# A three-helix minibinder against a bacterial PTS EIIA domain

The target, a bacterial PTS EIIA type-2 domain-containing protein: MLANQEEKWEKLKVLDFLDPASVVVDLAATHKRAALEELASLLEKSGKVRDAKATVDILLEREKLGSTGIGQGIAIPHAKTDQTTQVAAAFGLSRRGVQFDALDGEPVYIFFLLVAPPDAAGLHLKALARISRLLKDKFFRQSLRDVKDAVEVLKIIRDEDQY

The starting binder, a 70-residue miniprotein: MSREERREERIRRYRRRYERLFRRSLREFEASPPSDDWDELDGLMSLALPAAFGDNPEAEEFLDRVEERL

Predicted structure:
């Protein structure tokens, strides 16, 4: 039984670390800090981080090393922190776009926020690579932007996240 | 040049910049002794992501190696 858990972790799925309660499709934020606050609040409310404010401060320190708004309407904010005991993600969709200091100078619409404890650095990087692989698909991005609610987000991710 | 063409050119310039930065940083990482420096890998990741979204094949290969090896 425990050996089967190790085999599942070799094939990391986004929904293994993205809780349904950590999904929002109507981000109200217009700027970077506000967007991180909304997303970290989802993680706090779903029990994934201890303190949303402390988590935002850590994410903003990471942003100083280089914006995680990677272009094409996407940001993947991420940090290692003791605020969590496991890899955890939050998803956010902004209809209007967020001024997130993206590397291409454009607004961000799709957010995948990722946190991990420092002792899970390998799994953290693997999750980032997996999320980025999905987000490279223009059809996947457009499908996410067209959703009406969080249930549709989860369905799209589940359907596209196949090995 | 139209407004849309100027925007597209700006995006291409940003993309090329991150391709150059990623390639340089990857060469420096590969020339260094092997280590488990997660901060250095995080730095490479931050450059690889925008480069891969610009279809840079080295960045795509790097992301594939991270996903498969870890």
């Amino acid at each position: 039984m425990l050996a089967n858990q190790e085999e599942k972790w070799e094939k990391l799925k986004v929904l293994d670390f993205l809780d349904p309660a950590s999904v929002v499709v109507d981000l109200a934020a217009t700027h970077k800090r506000a967007a991180l606050e909304e997303l970290a609040s989802l993680l706090e409310k779903s029990g994934k981080v201890r303190d949303a404010k402390a988590t935002v401060d850590i994410l903003l320190e990471r942003e100083k090393l280089g914006s995680t708004g990677i272009g094409q309407g996407i940001a993947i904010p991420h940090a290692k922190t003791d605020q969590t005991t496991q890899v955890a993600a939050a998803f956010g969709l902004s209809r209007r776009g967020v001024q997130f200091d993206a590397l291409d100078g454009e607004p961000v619409y799709i957010f995948f926020l990722l946190v991990a404890p420092p002792d899970a650095a390998g799994l953290h990087l693997k999750a980032l690579a997996r999320i980025s692989r999905l987000l490279k698909d223009k059809f996947f991005r457009q499908s996410l932007r067209d959703v009406k609610d969080a249930v549709e987000v989860l369905k799209i991710i589940r359907d596209e996240d196949q090995y | 040049m139209s407004r849309e063409e100027r925007r597209e050119e700006r995006i291409r310039r940003y993309r090329r910049r991150y391709e150059r930065l990623f390639r340089r940083s990857l060469r420096e990482f590969e020339a260094s002794p092997p280590s488990d420096d997660w901060d250095e890998l995080d730095g490479l990741m931050s450059l690889a992501l925008p480069a891969a979204f610009g279809d840079n094949p080295e960045a795509e290969e790097f992301l594939d190696r991270v996903e498969e090896r870890l």

The site combined nonpolar side chains from the target's loops (Ile70, Ile74, Leu103) and a helical face (Leu125, Leu128, Leu135) with charged residues, including Lys80, Asp104, Glu106, Arg130, Arg133 and Lys136. Binder helix 1 lay along the Leu103 loop, helix 2 crossed the nonpolar surface, and helix 3 faced the basic helical residues. Every structure and binding effect described here was computed, and none was measured. Each step started from the parent sequence, the best design up to that point.

## Helix 2 and the binder's outer surface

The first step, M45Q in helix 2, was predicted to be deleterious. Met45 had rested against the target's Leu125 and Leu128. Glutamine kept that packing and added a hydrogen bond to the Leu125 backbone, but binder Ala52 lost its backbone bond to target Lys136, and binder Val66 left target Ala129. One hydrogen bond probably did not repay the cost of placing a polar amide among leucines.

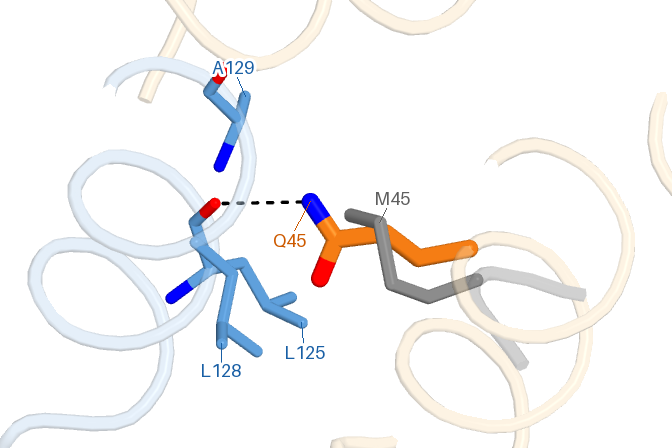
M45Q beside target Leu125, Leu128 and Ala129, with the old side chain gray, the new one orange and target residues blue. These views use one predicted model apiece and draw its polar contacts as dashes; the text follows the consensus of the predictions, so the two can differ.

F53L, near the end of helix 2, was predicted to improve binding. Phe53 had reached from the target's Ile70 and Ile74 across to Ser132, Leu135 and Lys136. Leucine gave up the helical side and settled against Ile70, Gly71, Gln72 and Ile74, keeping the backbone hydrogen bond to Gln72. Binder Asp42 also engaged target Arg62 and His78, so the smaller side chain may have let the helix seat differently. F53L entered the parent sequence.

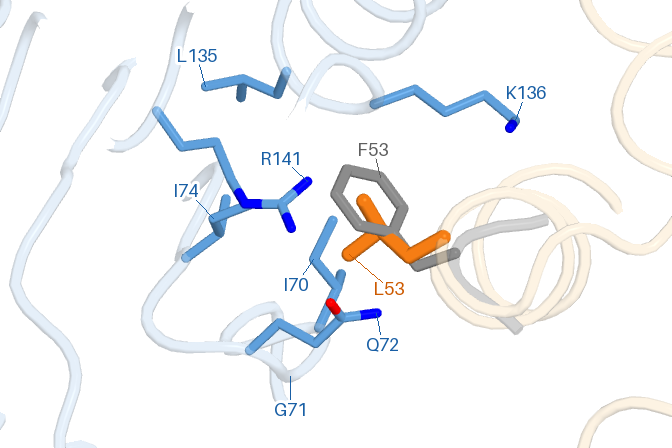
F53L with target Ile70, Gly71, Gln72, Ile74, Leu135 and Lys136.

Reversing a charge on helix 1 with R24E was predicted to be neutral. Neither side chain made lasting contact with the target, which probably explained the indifference. Arg24 stayed.

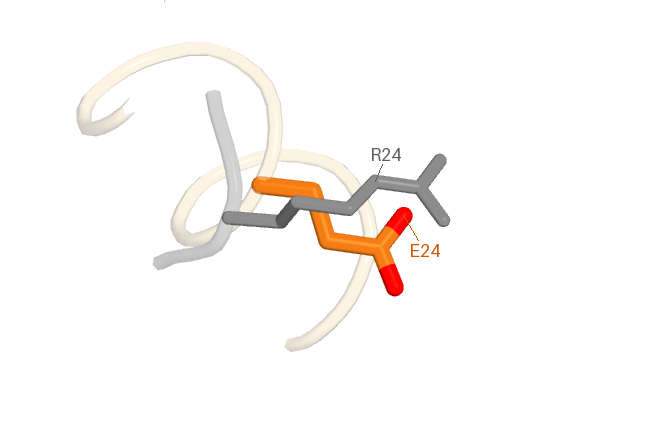
R24E, with no target residue close enough to be drawn.

## The polar patch at Arg62, His78 and Lys80

S46D, in helix 2, was computed to be favorable. Ser46 had hydrogen-bonded to the target's Arg62, whereas aspartate formed a salt bridge with it and a hydrogen bond to His78. Binder Asp42 released those partners and replaced binder Asp39 at target Lys80. The patch thus appeared to gain a separate carboxylate for each basic side chain, and Asp46 was carried forward.

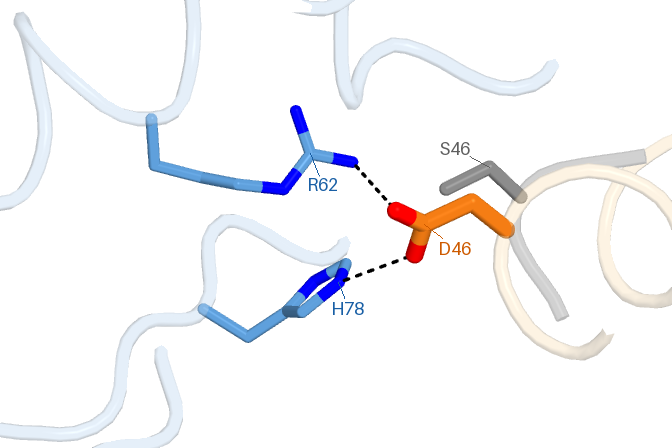
S46D with target Arg62 and His78.

Lengthening the neighboring acid by D42E was predicted to be harmless. Glutamate preserved the salt bridge to the target's Lys80 and added packing against Lys80 and Leu125. A flexible lysine could presumably accommodate either length, and the parent sequence kept Asp42.

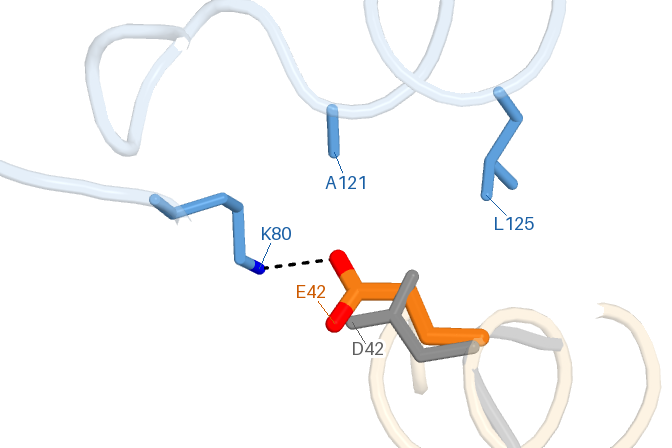
D42E with target Lys80, Ala121 and Leu125.

At the same position, D42W was predicted to impair binding. Tryptophan spread over the target's His78, Lys80, His124, Leu125 and Leu128, while binder Asp39 took over the salt bridge. Together with the glutamate result, this suggested that charge mattered more here than contact area.

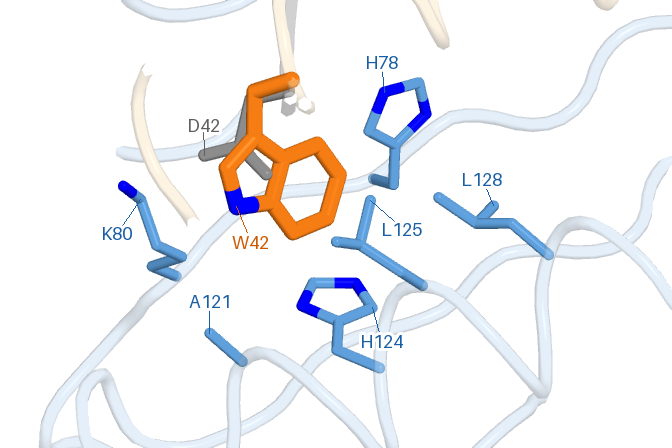
D42W with target His78, Lys80, His124, Leu125 and Leu128.

D46F was predicted to be strongly deleterious. The ring lay against the target's Thr68, Ile70 and His78 but could not reproduce aspartate's polar bonds. Binder Asp42 abandoned Lys80 for Arg62 and His78, while binder Pro50 and Leu53 lost touch with target Leu103 and Gly71, respectively. The bulky substitute seemed to disturb both charge pairing and nearby packing.

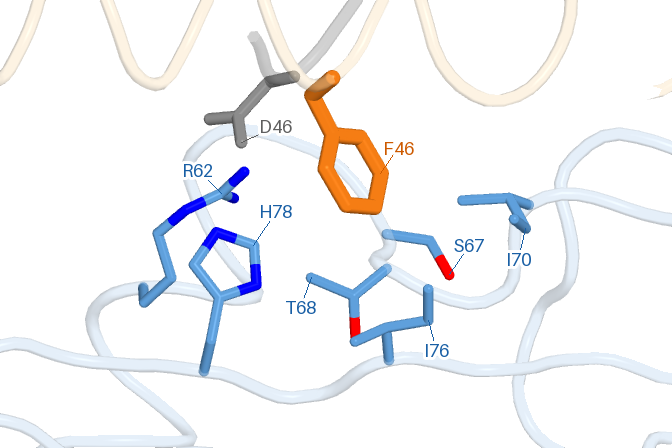
D46F with target Arg62, Thr68, Ile70 and His78.

## The nonpolar face of helix 2

The reversion L53F was predicted to be neutral. Phenylalanine again reached the target's Ser132, Leu135 and Lys136 at the expense of packing on Gly71 and Gln72. Leucine's earlier advantage therefore did not reappear with Asp46 present, and may have depended on context. Leu53 remained.

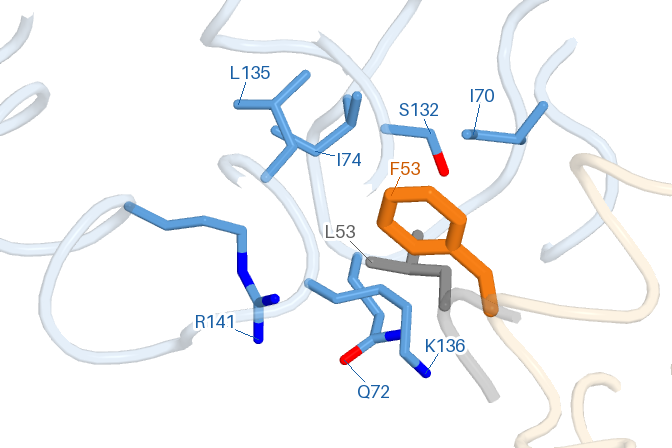
L53F with target Ile70, Gln72, Ile74, Ser132, Leu135 and Lys136.

One helical turn away, L49K was computed to be highly unfavorable. Lysine still touched the target's Ile70, as leucine had, but binder Asp46 lost its hydrogen bond to target His78. A positive charge was probably costly in these largely nonpolar surroundings and may have disturbed the adjacent polar network.

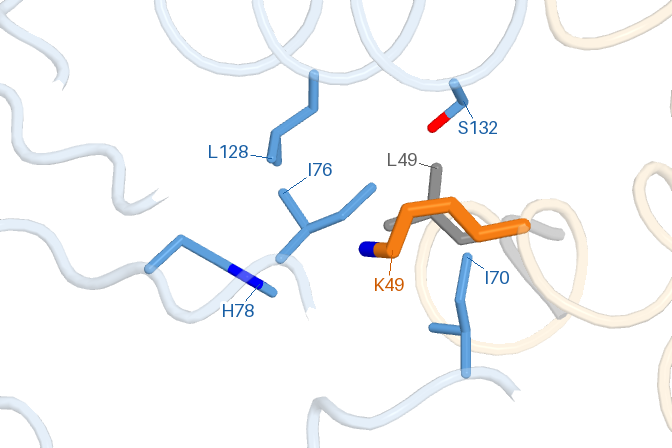
L49K with target Ile70, Ile76, His78, Leu128 and Ser132.

With L53M, the predicted effect was neutral. Methionine retained the target's Ile70 and Gln72, including the backbone bond, and exchanged Gly71 and Ile74 for Arg141. The position evidently accepted several sizable hydrophobic side chains, and the parent sequence was unchanged.

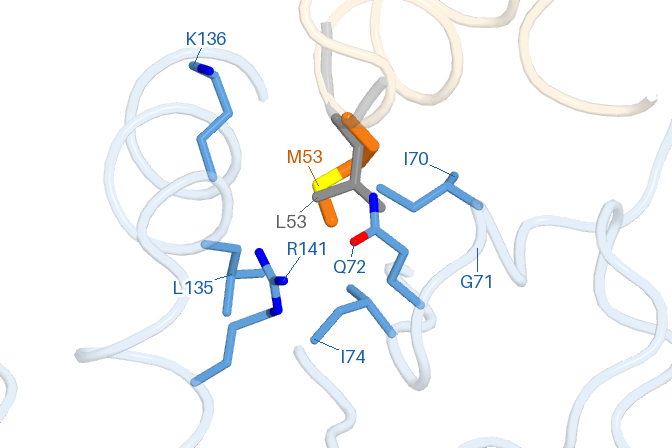
L53M with target Ile70, Gly71, Gln72, Ile74 and Arg141.

M45L was predicted to impair binding severely. Leucine met the same target residues as methionine, Leu125 and Leu128, so the contacts did not explain the loss. Since glutamine had also fared poorly, the position may have needed a side chain both nonpolar and unbranched.

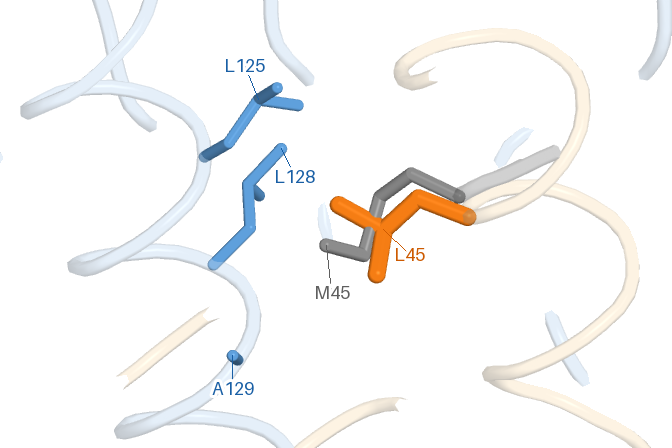
M45L with target Leu125, Leu128 and Ala129.

## The flanking helices and the wider interface

The combination of R7P, I11T, L63F and L70V was predicted to be beneficial. In helix 1, Pro7 still touched the target's Glu106 but lacked arginine's salt bridge, while Thr11 added a hydrogen bond to Asp104 and packing on Gln72. In helix 3, Phe63 extended leucine's contact with target Ala129 to Ser132 and Arg133. The binder's terminal Val70 lost leucine's hold on target Leu125 and Lys126. The new hydrogen bond and broader aromatic contact were plausible contributors, but no mutation was tested alone. All four joined the parent sequence.

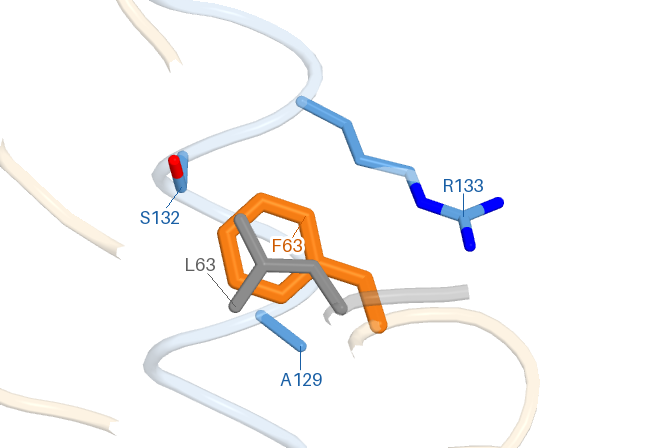
L63F with target Ala129, Ser132 and Arg133.

Y18S, W38D, P50V and E67D together were predicted to be very harmful. No reliable bound arrangement emerged, so the new contacts were unknown. In the parent sequence, Tyr18 had covered the target's Leu103, Trp38 had lain over Ala121, Gly122, Leu125 and Lys126, Pro50 had touched Ile70 and Leu103, and Glu67 had paired with Arg130 and Arg133. Altering so many supports at once may have left too little to hold the binder in place.

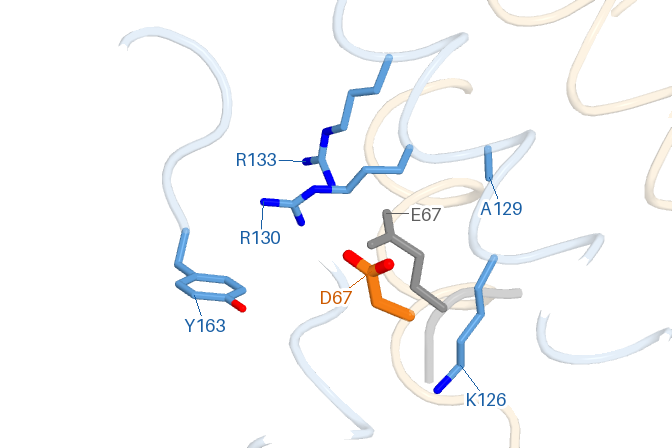
E67D with target Lys126, Arg130, Arg133 and Tyr163.

The next step combined R15Y, L41K, A52L and E60D and was computed to be strongly unfavorable. Tyr15 gained a hydrogen bond to the target's Gln72, and Leu52 pressed more closely than alanine against Ser132 and Lys136. However, Lys41 only grazed target Leu125, which leucine had packed against, and Asp60 kept its salt bridge to Lys136 but lost the accompanying packing. Replacing a hydrophobic contact with a charge was one possible cause, though the effects could not be separated.

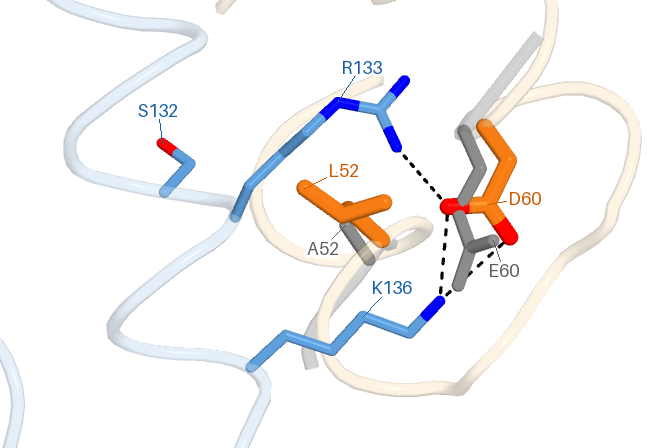
E60D and A52L with target Ser132, Arg133 and Lys136.

A large impairment of binding was predicted for R10L, Y18F, L53A and V66L in combination. Leu10 lost arginine's bonds to the target's Asp104 and Glu106, and Ala53 retained only Ile70 from leucine's contacts. Phe18 still covered target Leu103, while Leu66 kept Leu125 but not Lys126. The losses at binder positions 10 and 53 were the likeliest explanations, although neither was isolated.

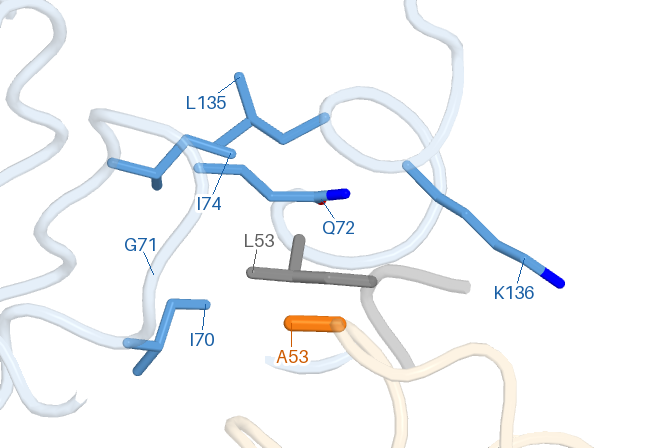
L53A with target Ile70, Gly71, Gln72 and Ile74.

On its own, E67D in helix 3 was predicted to be harmful. Glutamate had bridged the target's Arg130 and Arg133 and hydrogen-bonded to Tyr163. Aspartate kept only the Arg133 bridge and leaned against Lys126. With the charge unchanged, the missing methylene group appeared to leave the other partners out of reach.

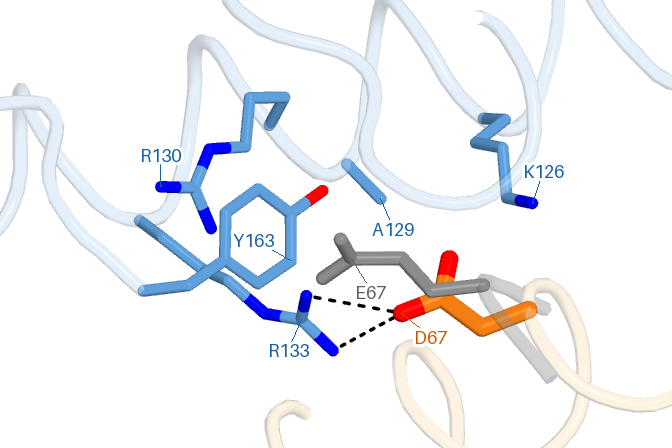
E67D with target Lys126, Arg130, Arg133 and Tyr163.

P50I, within helix 2, was predicted to be markedly deleterious. Isoleucine met the target's Ile70 and Leu103 just as proline had, but contacts shifted elsewhere. Binder Leu49 and Ala52 gained packing on the target's helical face, while Arg10, Trp38 and Leu53 each lost some. Proline may have given the helix a local shape that suited the site.

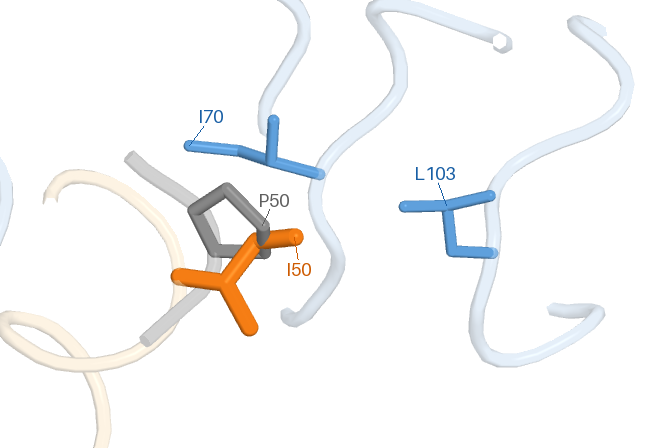
P50I with target Ile70 and Leu103.

The set R10Y, Y14E, L41V and L49F was computed to be highly unfavorable, and it gave no dependable model of the complex. It removed Arg10's charge pairing with the target's Glu106 and put an acid where Tyr14 had packed against Leu103 and the acidic Asp104. It also resized the side chains facing target Leu125 and Ile70. Charge repulsion or poor fit could each have contributed.

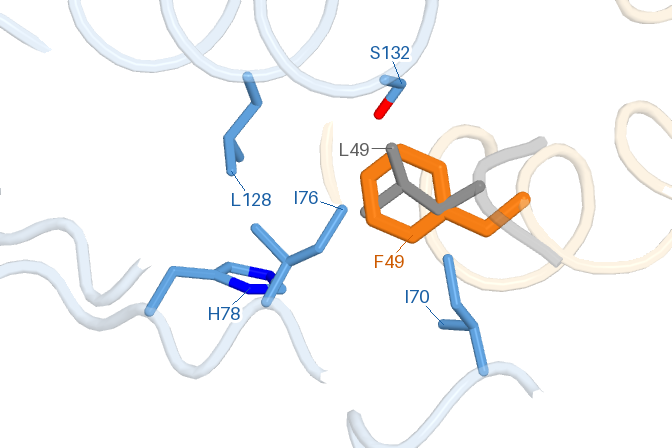
L49F with target Ile70, Ile76, His78, Leu128 and Ser132.

Y18S, D36I, W38D and E67D jointly were predicted to impair binding greatly. Ser18 no longer reached the target's Leu103, Asp38 merely brushed Lys80 and Ala121, and Asp67 again bridged only Arg133. Position 36, in a binder loop, made no lasting contact before or after. The penalty exceeded that of E67D alone, which suggested that losing one or both aromatic rings added to the damage.

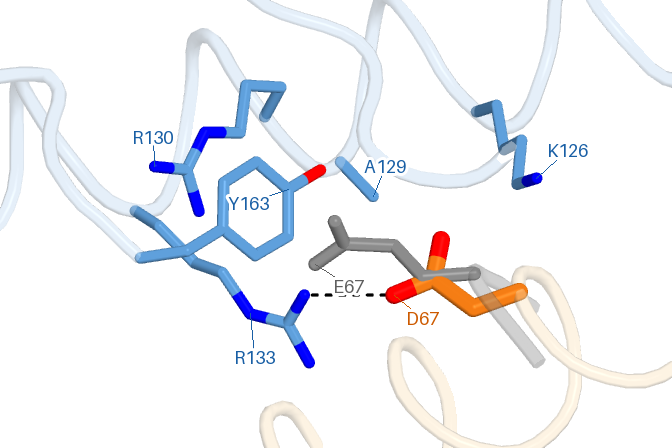
E67D with target Lys126, Arg130, Arg133 and Tyr163.

## The interface as a whole

The best design carried R7P, I11T, S46D, F53L, L63F and L70V. It was predicted to bind far better than the starting binder, with a confidently modelled interface.

Its sequence: MSREERPEERTRRYRRRYERLFRRSLREFEASPPSDDWDELDGLMDLALPAALGDNPEAEEFFDRVEERV

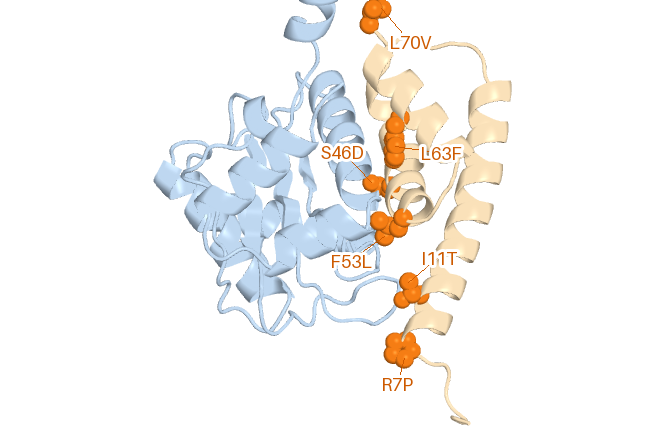
The final complex, with the target pale blue, the binder pale orange and side chains that differ from the start as orange spheres.

The predictions favored a helix 2 with closely fitted nonpolar side chains: Met45 against the target's Leu125 and Leu128, Leu49 and Pro50 against Ile70, and leucine, methionine or phenylalanine at binder position 53. Beside these, they favored Asp46 for target Arg62 and His78, and either acid at position 42 for Lys80. On helix 3, they preferred the reach of Glu67 toward target Arg130 and Arg133.

Support for other binder positions came only from combined mutations. It pointed to keeping Arg10 and Thr11 by the target's acidic loop, Tyr14 and Tyr18 over Leu103, and Trp38, Leu41 and Phe63 on the helical face. The predictions argued against putting polar or charged groups into the nonpolar center, trading the helix 2 acids for aromatic bulk, shortening Glu67, or assuming that another hydrophobic residue could stand in for Met45 or Pro50.